Q: What surface does this antibody Fv cover on its target, the xylosyltransferase oxt-like protein from Mytilus?

Target sequence: MNPDVSPTAAVSCLIKTCQNGNCVNDSCQCTPNYAGDYCQKAYSLSGCYWNDLPVELIIPLITPQICVDACIKGSYEYAGLRIGYRCKCGTNISDPFQAAMSACDVDCNGDSAYKCGGAQAMSIYHIV

Starting heavy and light variable domains: VH: EVQLVESGGGLVQPGGSLRLSCAASGFTFSKSLMVWVRQAPGKGLEWVAFITPDGGDGYYADTMKGRFTISRDNSKNTLYLQMNSLRAEDTAVYYCTRFPITPGQKDVWGQGTLVTVSS VL: DIQMTQSPSSLSASVGDRVTITCSASSSINYLYWYQQKPGKSPKPWIYRTSNLESGVPSRFSGSGSGTDFTLTISSLQPEDFATYYCQHKGNNRITFGQGTKVEIK

Structure prediction before any mutation:
């Protein structure tokens, strides 16, 4: 039987070193404001923007960290959230037009403790 | 060819009203953030208002608040500025412009329409 | 609200001169935009995101700055550069222009 690395927690967490988090069940559990497979990328809210980003990802029950993590996997430097459920990625914010933070007032579908943009504006995170 | 053409300017008495129009062509108007900017004769540029792509939110300079209303009709590719309670200091050339919010968009400016408020 | 103050308000210069225009913001901003306007014409986008020349803008133009202090520089003034230049910022649901700098023939 070929051992599955994912269900073989002892092997994966034995060799997996998380930079800003802890390995649990063969995956890194990142501290706040870190993401990536090894929690190797910092991210922070750049602000609320009227701008759009070009690449949309379909992810159920989105949160800011989940969207950021998905954009890291696509090698993007920016992650944006809109209307509580849209996750978008991009390499830059072309011609930034920042909105007041009150324009990004819609709760995330995946966790109502966080805001995920607004009806017209996008919460945009920068990934370092 | 991307174009913005303003119309509706003219001579109006103080306290009067005027509605400016801006006809847009050559781009997806309904996905564009639209702006009114004015310039009094011999003076600098002054932002008046902007409106979101779907027309749900308009934002105004403090001096215009309560007197001017920005709106759009995406089915007609037309931007509007309703100006009420006009004053002499509202005399200006009014420019329609598109500010870029998506990759590849560029600033686009119309030629302007003159509004003169004089008794 | 962010105020944009340009300096000087006007200047006279000769062809070939190096010209520097400054724009100061009342608080820190990330990006600044420049527009060129000739009499009787609409403003033209000139420099975007502080230092990037718009298409067709000659390489003698440059933009720089960060925080509150920004500059537009013309390394060797040409006859077609006599115009009024405006700085502009956009953010927090507002758009703000500087008062303009008129560049005139000496």
């Amino acid at each position: 039987m070929n051992p599955d690395v994912s269900p073989t927690a002892a092997v994966s967490c034995l060799i997996k070193t998380c930079q800003n988090g802890n390995c649990v069940n063969d995956s890194c559990q990142c501290t706040p404001n870190y993401a990536g497979d090894y929690c190797q990328k910092a991210y922070s809210l750049s602000g609320c923007y009227w701008n759009d980003l070009p690449v949309e990802l379909i992810i159920p029950l989105i949160t800011p960290q989940i969207c950021v993590d998905a954009c890291i996997k696509g090698s993007y430097e920016y992650a944006g959230l809109r209307i509580g459920y849209r996750c978008k990625c991009g390499t830059n914010i072309s011609d930034p037009f920042q909105a007041a933070m009150s324009a990004c007032d819609v709760d995330c579908n995946g966790d109502s403790a966080y805001k995920c943009g607004g009806a017209q504006a996008m919460s945009i995170y920068h990934i370092v | 060819e991307v174009q913005l053409v303003e119309s509706g300017g003219g001579l109006v008495q103080p306290g009067g009203s005027l509605r400016l129009s801006c006809a847009a062509s050559g781009f997806t108007f309904s996905k564009s953030l639209m702006v009114w900017v004015r310039q009094a004769p011999g003076k600098g540029l002054e932002w008046v208002a902007f409106i979101t792509p779907d027309g749900g939110d308009g934002y105004y300079a403090d001096t215009m608040k309560g007197r001017f209303t920005i709106s759009r009709d995406n089915s007609k590719n037309t931007l509007y500025l309703q100006m009420n309670s006009l004053r002499a200091e509202d005399t200006a050339v009014y420019y329609c412009t598109r500010f870029p919010i998506t990759p590849g968009q560029k600033d686009v400016w119309g030629q302007g329409t003159l509004v003169t408020v004089s008794s | 609200d962010i105020q944009m103050t340009q300096s000087p308000s006007s200047l006279s210069a000769s062809v070939g001169d190096r010209v520097t225009i400054t724009c100061s913001a009342s608080s820190s901003i990330n990006y600044l935009y420049w527009y060129q306007q000739k009499p009787g014409k609409s403003p033209k986008p000139w420099i975007y995101r502080t230092s990037n020349l718009e298409s067709g803008v000659p390489s003698r133009f440059s933009g720089s700055g960060s925080g509150t202090d920004f500059t537009l520089t013309i390394s060797s003034l040409q006859p077609e550069d006599f115009a009024t230049y405006y700085c502009q910022h956009k953010g927090n649901n507002r758009i703000t222009f500087g008062q303009g700098t008129k560049v005139e023939i000496k």

A: It covers mostly loops. The target offers aromatic rings at Trp50 and Phe97, an acid at Asp95, and Gln120 to one side. Numbering runs sequentially along each chain, with no antibody scheme. All structures and effects here are computed, with the modelled interface judged in place of any measurement.

Q: What does light N93R + I95L do to the starting design?

A: Predicted affinity decreases sharply, and no reliable binding pose emerges. Light Asn93 originally hydrogen-bonds to the target's Trp50 and Ala100 backbone, while light Ile95 rests on target Phe97. Arginine may be too long for that niche, though leucine's different branching could also matter.

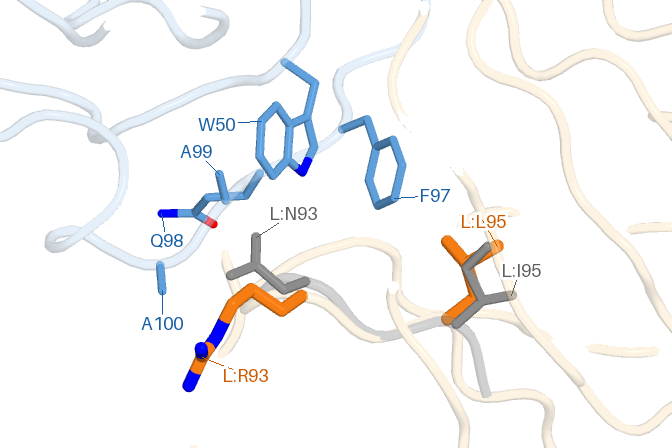
Light N93R + I95L near target Trp50, Phe97 and Ala100, with old side chains gray, new ones orange and target residues blue. Dashes in these pictures mark polar contacts in a single prediction; the discussion ignores those that don't recur across predictions.

Q: And heavy P103Y with light G91T + N93Y?

A: Predicted affinity again decreases steeply, leaving the pose uncertain. Heavy Pro103 starts against target Ser94, and light Gly91 grazes target Phe97 and Gln98. Every replacement adds bulk, so crowding is plausible.

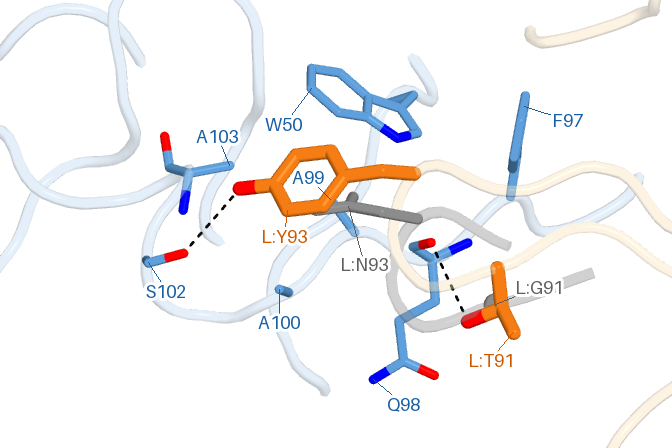
Light N93Y + G91T beside target Trp50, Phe97, Gln98 and Ala100.

Q: How about heavy D54E + D107E with light R94P?

A: Predicted affinity holds about level. The longer heavy Glu54 trades a hydrogen bond to target Gln120 for a salt bridge with target Arg82, while the other changed residues make no lasting contact. Light Arg49 pairs with target Asp95, but light Asn93 loses its hydrogen bonds. Gains and losses may cancel, and the starting sequence remains the working design.

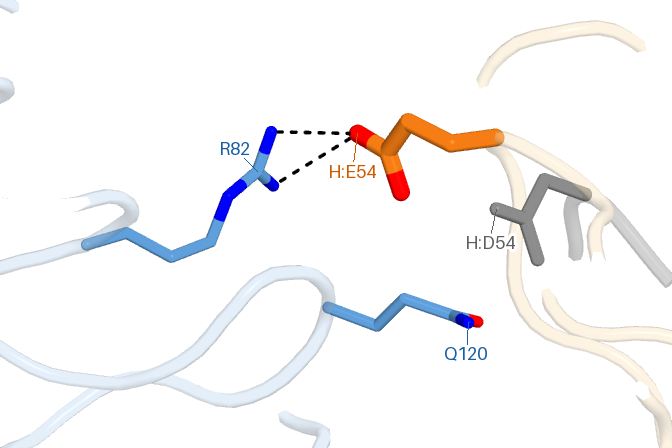
Heavy D54E with target Arg82 and Gln120.

Q: What comes of heavy T52K + G104R with light G91L?

A: There is a large decrease in predicted affinity, with no dependable pose. Heavy Thr52 normally nestles against target Trp50 and Gln120, where a long, charged lysine may not fit. Replacing both glycines could also strain their loops.

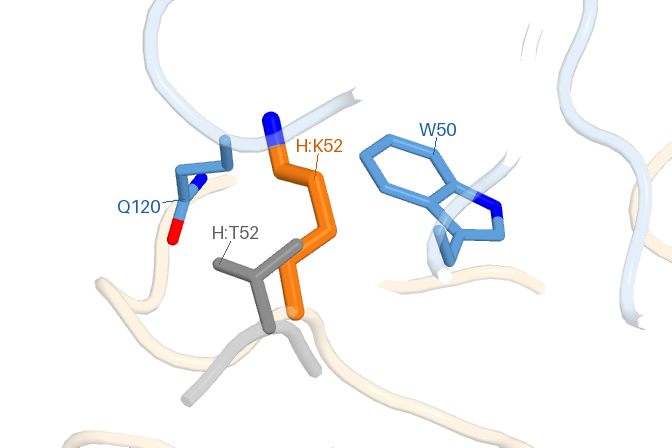
Heavy T52K with target Trp50 and Gln120.

Q: What about light N30K + K90Y + N93D?

A: Predicted affinity increases, and this candidate becomes the working design. Light Asp93, close to asparagine in size, keeps the hydrogen bonds to target Trp50 and Ala100 and adds a backbone bond with target Gln98. Light Tyr90 lies on target Phe97 as lysine did, perhaps suiting that ring better because it is uncharged. Light Lys30 makes no stable contact, while heavy Phe99 settles against target Asp95 and Phe97. No single change can be credited.

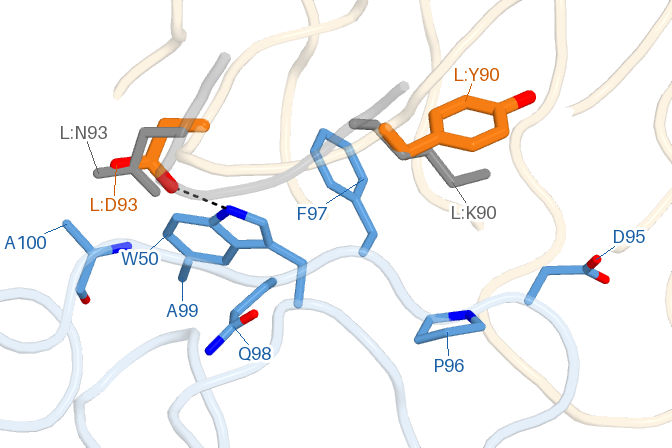
Light N93D + K90Y near target Trp50, Asp95, Phe97 and Ala100.

Q: Building on that, heavy D54W with light Y90P + G91Q?

A: Predicted affinity increases again, so these changes carry forward. Heavy Asp54 touched only target Gln120, whereas tryptophan spreads across target Asp52, Arg82 and Gln120, and its broad ring may explain the gain. Light Pro90 stays on target Phe97, and light Gln91 remains marginal. Heavy Tyr59 gains a hydrogen bond to target Gln120, and heavy Ile101 a backbone bond to target Asn51, although light Asp93 loses its bond to target Trp50.

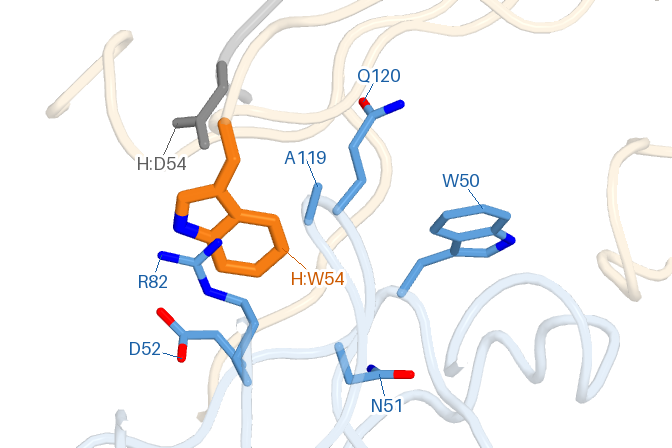
Heavy D54W near target Asp52, Arg82 and Gln120.

Q: How does heavy T52L + F99L + P103G fare?

A: It brings a steep decrease in predicted affinity. Heavy Leu52 still touches target Trp50 and Gln120, but lacks the hydroxyl with which threonine bonds to Gln120. Heavy Leu99 keeps target Phe97 but loses Asp95, and heavy Gly103 only skims target Ser94. Heavy Tyr59's bond to target Gln120 also goes, suggesting a loosened polar network.

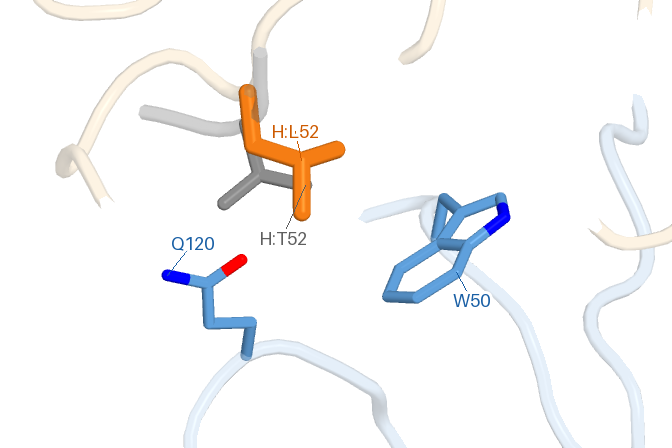
Heavy T52L with target Trp50 and Gln120.

Q: And heavy F99H with light P90K?

A: Predicted affinity decreases. Both new residues still touch target Phe97, but heavy His99 loses phenylalanine's contact with target Asp95. Light Lys90 forms a salt bridge to that aspartate while light Arg49 loses its own. The charge pairing merely moves, and the more polar side chains may suit target Phe97 less.

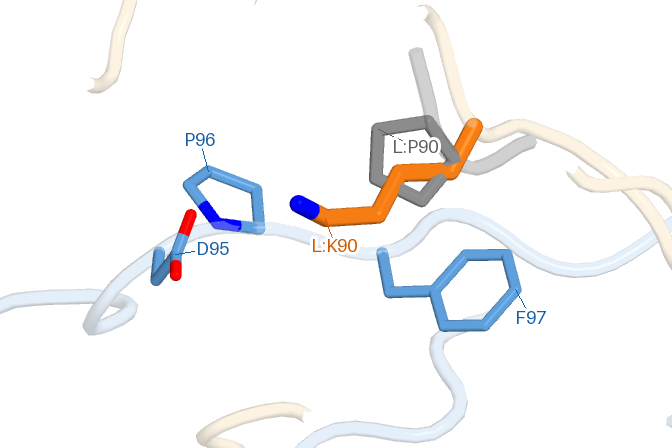
Light P90K beside target Asp95, Pro96 and Phe97.

Q: What happens with heavy W54M + G55Y?

A: Here predicted affinity decreases. Flexible heavy Met54 holds none of tryptophan's contacts with target Asp52, Arg82 and Gln120, and heavy Tyr55, like the glycine, just brushes Gln120. Hydrophobic character alone seems insufficient to replace the ring.

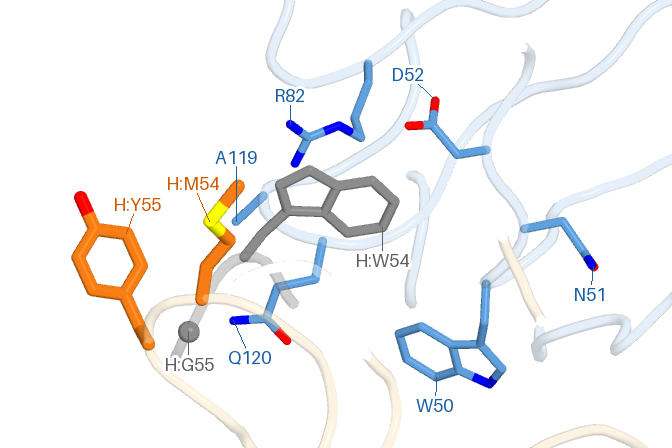
Heavy W54M + G55Y near target Asp52, Arg82 and Gln120.

Q: What about heavy F50L with light Y48K + P90M?

A: Predicted affinity decreases greatly. Heavy Phe50 touches both target Trp50 and Phe97, but leucine reaches only Phe97, and heavy Phe99 slips off that ring. Light Met90 adds contact with target Asp95, which light Lys48, like the tyrosine, hardly reaches. Lost aromatic packing is a likely cost.

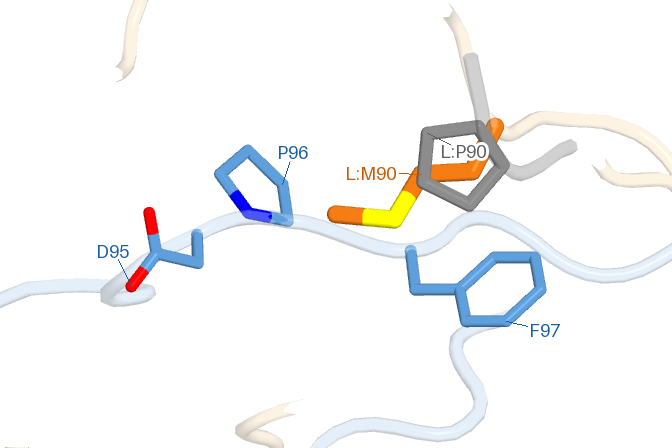
Light P90M beside target Asp95, Pro96 and Phe97.

Q: And heavy T52S + I101L with light I95N?

A: The decrease in predicted affinity is large, and no trustworthy pose remains. In the working design, heavy Ile101 bonds through its backbone to target Asn51 and Asp52, and light Ile95 covers target Phe97. Each change removes a β-branched side chain, possibly loosening the loops, and asparagine puts a polar group beside a hydrophobic ring.

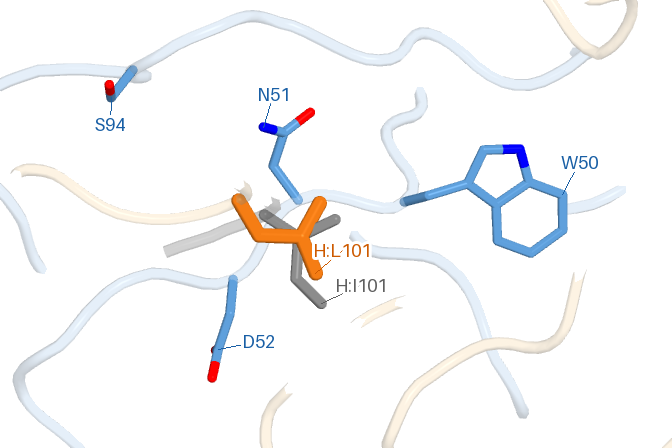
Heavy I101L near target Trp50, Asn51 and Asp52.

Q: How does heavy T52N + D57S with light R49Q turn out?

A: Predicted affinity decreases sharply, with the pose unresolved. Light Arg49 bonds to the target's Ser94 backbone and pairs with its Asp95, a salt bridge that neutral glutamine cannot make. Heavy Thr52's fit against target Trp50 and Gln120 may also suffer, while heavy Asp57 has little contact to lose.

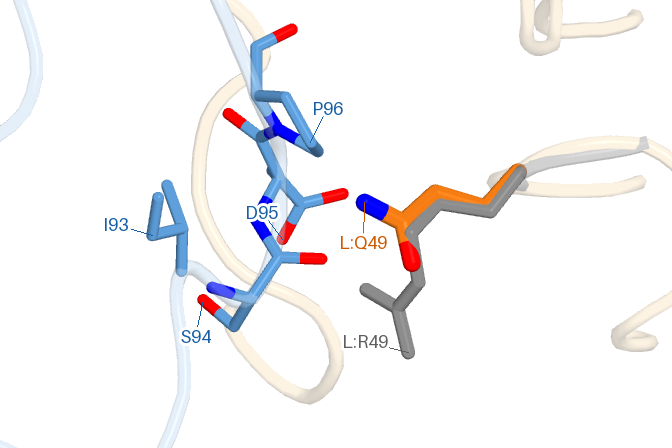
Light R49Q, laid onto the earlier design's pose, near target Ser94 and Asp95.

Q: What of heavy W54E + F99H with light P90K?

A: Predicted affinity decreases by a wide margin. Heavy Glu54 forms a salt bridge with target Arg82 and keeps Gln120, but loses target Asp52. Heavy His99 and light Lys90 touch only target Phe97. That pair alone gives a smaller decrease, suggesting that the salt bridge is a poor substitute for tryptophan's packing.

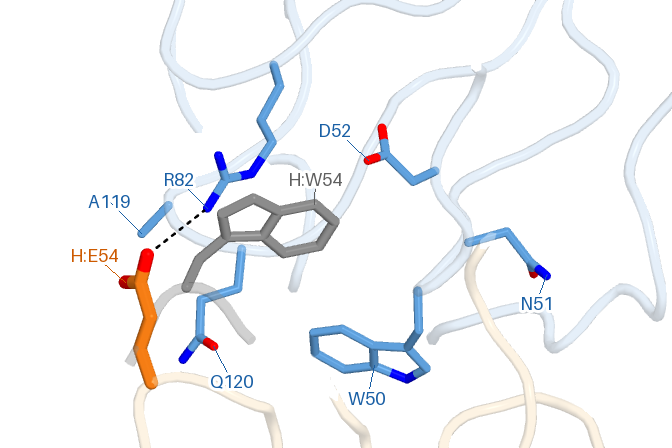
Heavy W54E near target Asp52, Arg82 and Gln120.

Q: And heavy F50I + D57T with light P90W?

A: A large decrease in predicted affinity follows, without a credible pose. Isoleucine removes the heavy Phe50 ring that spans target Trp50 and Phe97. Tryptophan may also overfill light Pro90's place on target Phe97, though tyrosine fits there in an earlier working design.

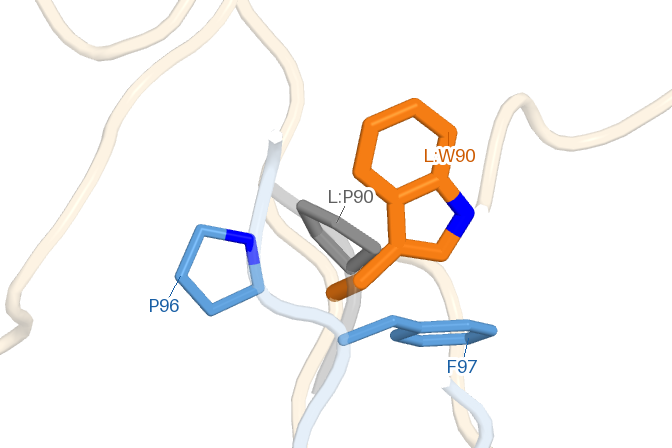
Light P90W beside target Pro96 and Phe97.

Q: What does heavy D57R + Q105D with light P90A do?

A: Predicted affinity decreases. Heavy Arg57 moves into contact with target Gln120, heavy Asp105 loses a faint touch on target Asp95, and light Ala90 stays on target Phe97. Those contacts explain little, but heavy Tyr59's hydrogen bond to target Gln120 and light Asn92's backbone bond to target Trp50 both disappear.

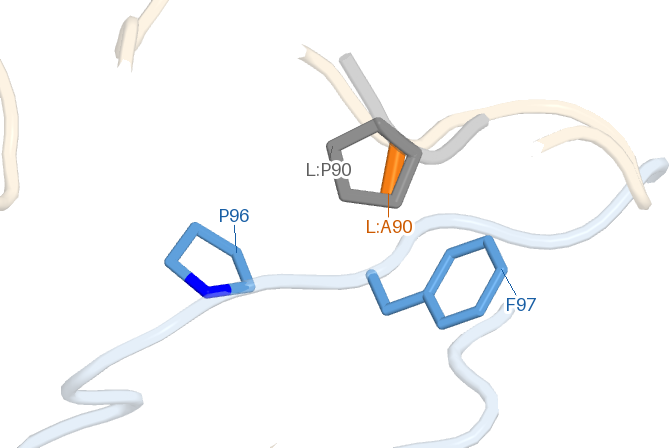
Light P90A beside target Pro96 and Phe97.

Q: How about light Y33K + N92D?

A: Predicted affinity increases, making this the working design. Light Tyr33's hydrogen bond to target Asp95 gives way to lysine's packing and salt bridge, while light Arg49 releases that aspartate. Light Asp92 keeps the backbone bonds to target Trp50 and Gln98. Heavy Thr102 and Pro103 also gain contact with target Pro54. Lysine may be the better-placed charge partner, but neither change appears alone.

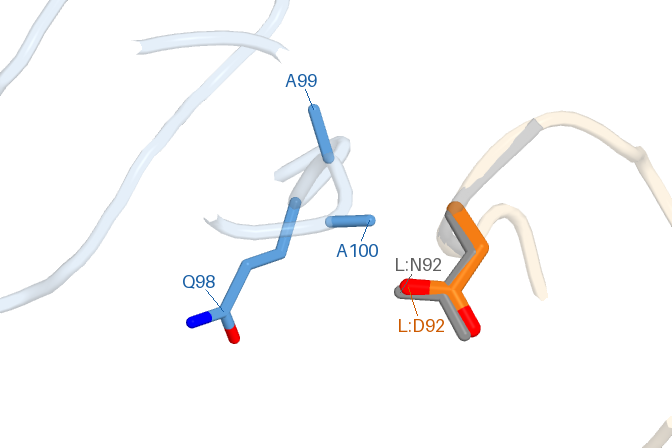
Light N92D near target Gln98, Ala99 and Ala100.

Q: Which design comes out best overall?

A: That one, with a confidently modelled interface and predicted affinity far above the start. It carries heavy D54W and light N30K + Y33K + K90P + G91Q + N92D + N93D.

Final sequences: VH: EVQLVESGGGLVQPGGSLRLSCAASGFTFSKSLMVWVRQAPGKGLEWVAFITPWGGDGYYADTMKGRFTISRDNSKNTLYLQMNSLRAEDTAVYYCTRFPITPGQKDVWGQGTLVTVSS VL: DIQMTQSPSSLSASVGDRVTITCSASSSIKYLKWYQQKPGKSPKPWIYRTSNLESGVPSRFSGSGSGTDFTLTISSLQPEDFATYYCQHPQDDRITFGQGTKVEIK

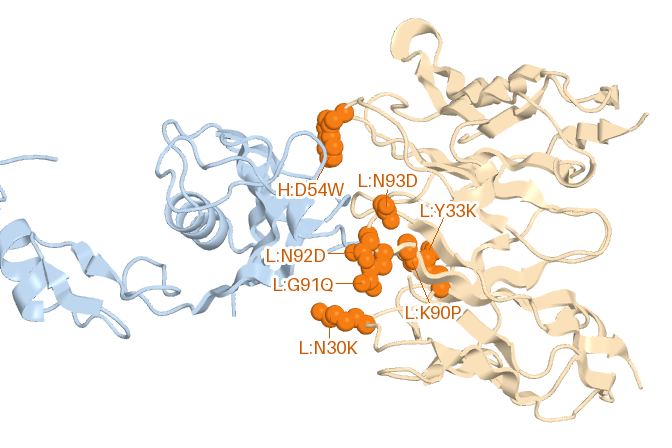
The whole final complex, with the target pale blue, the binder pale orange and side chains that differ from the start as orange spheres.

Q: What does this target want from a binder?

A: The predictions favor hydrophobic cover for target Trp50 and Phe97, supplied by heavy Leu33, Phe50 and Phe99 and light Pro90 and Ile95. They favor a broad ring at heavy 54, with the hydroxyls of heavy Thr52 and Tyr59 bonding to target Gln120. Target Asp95 appears to suit a positive partner such as light Lys33, although heavy Asp107 and light Glu54 remain close with like charges. Backbone hydrogen bonds from heavy Ile101 and light Asp92 complete the interface.

Since the changes come in groups, the cautions are inferences: avoid bulky residues at light 93, replacing heavy Thr52, removing the rings at heavy 50 and 54, and giving up packing just to add a salt bridge.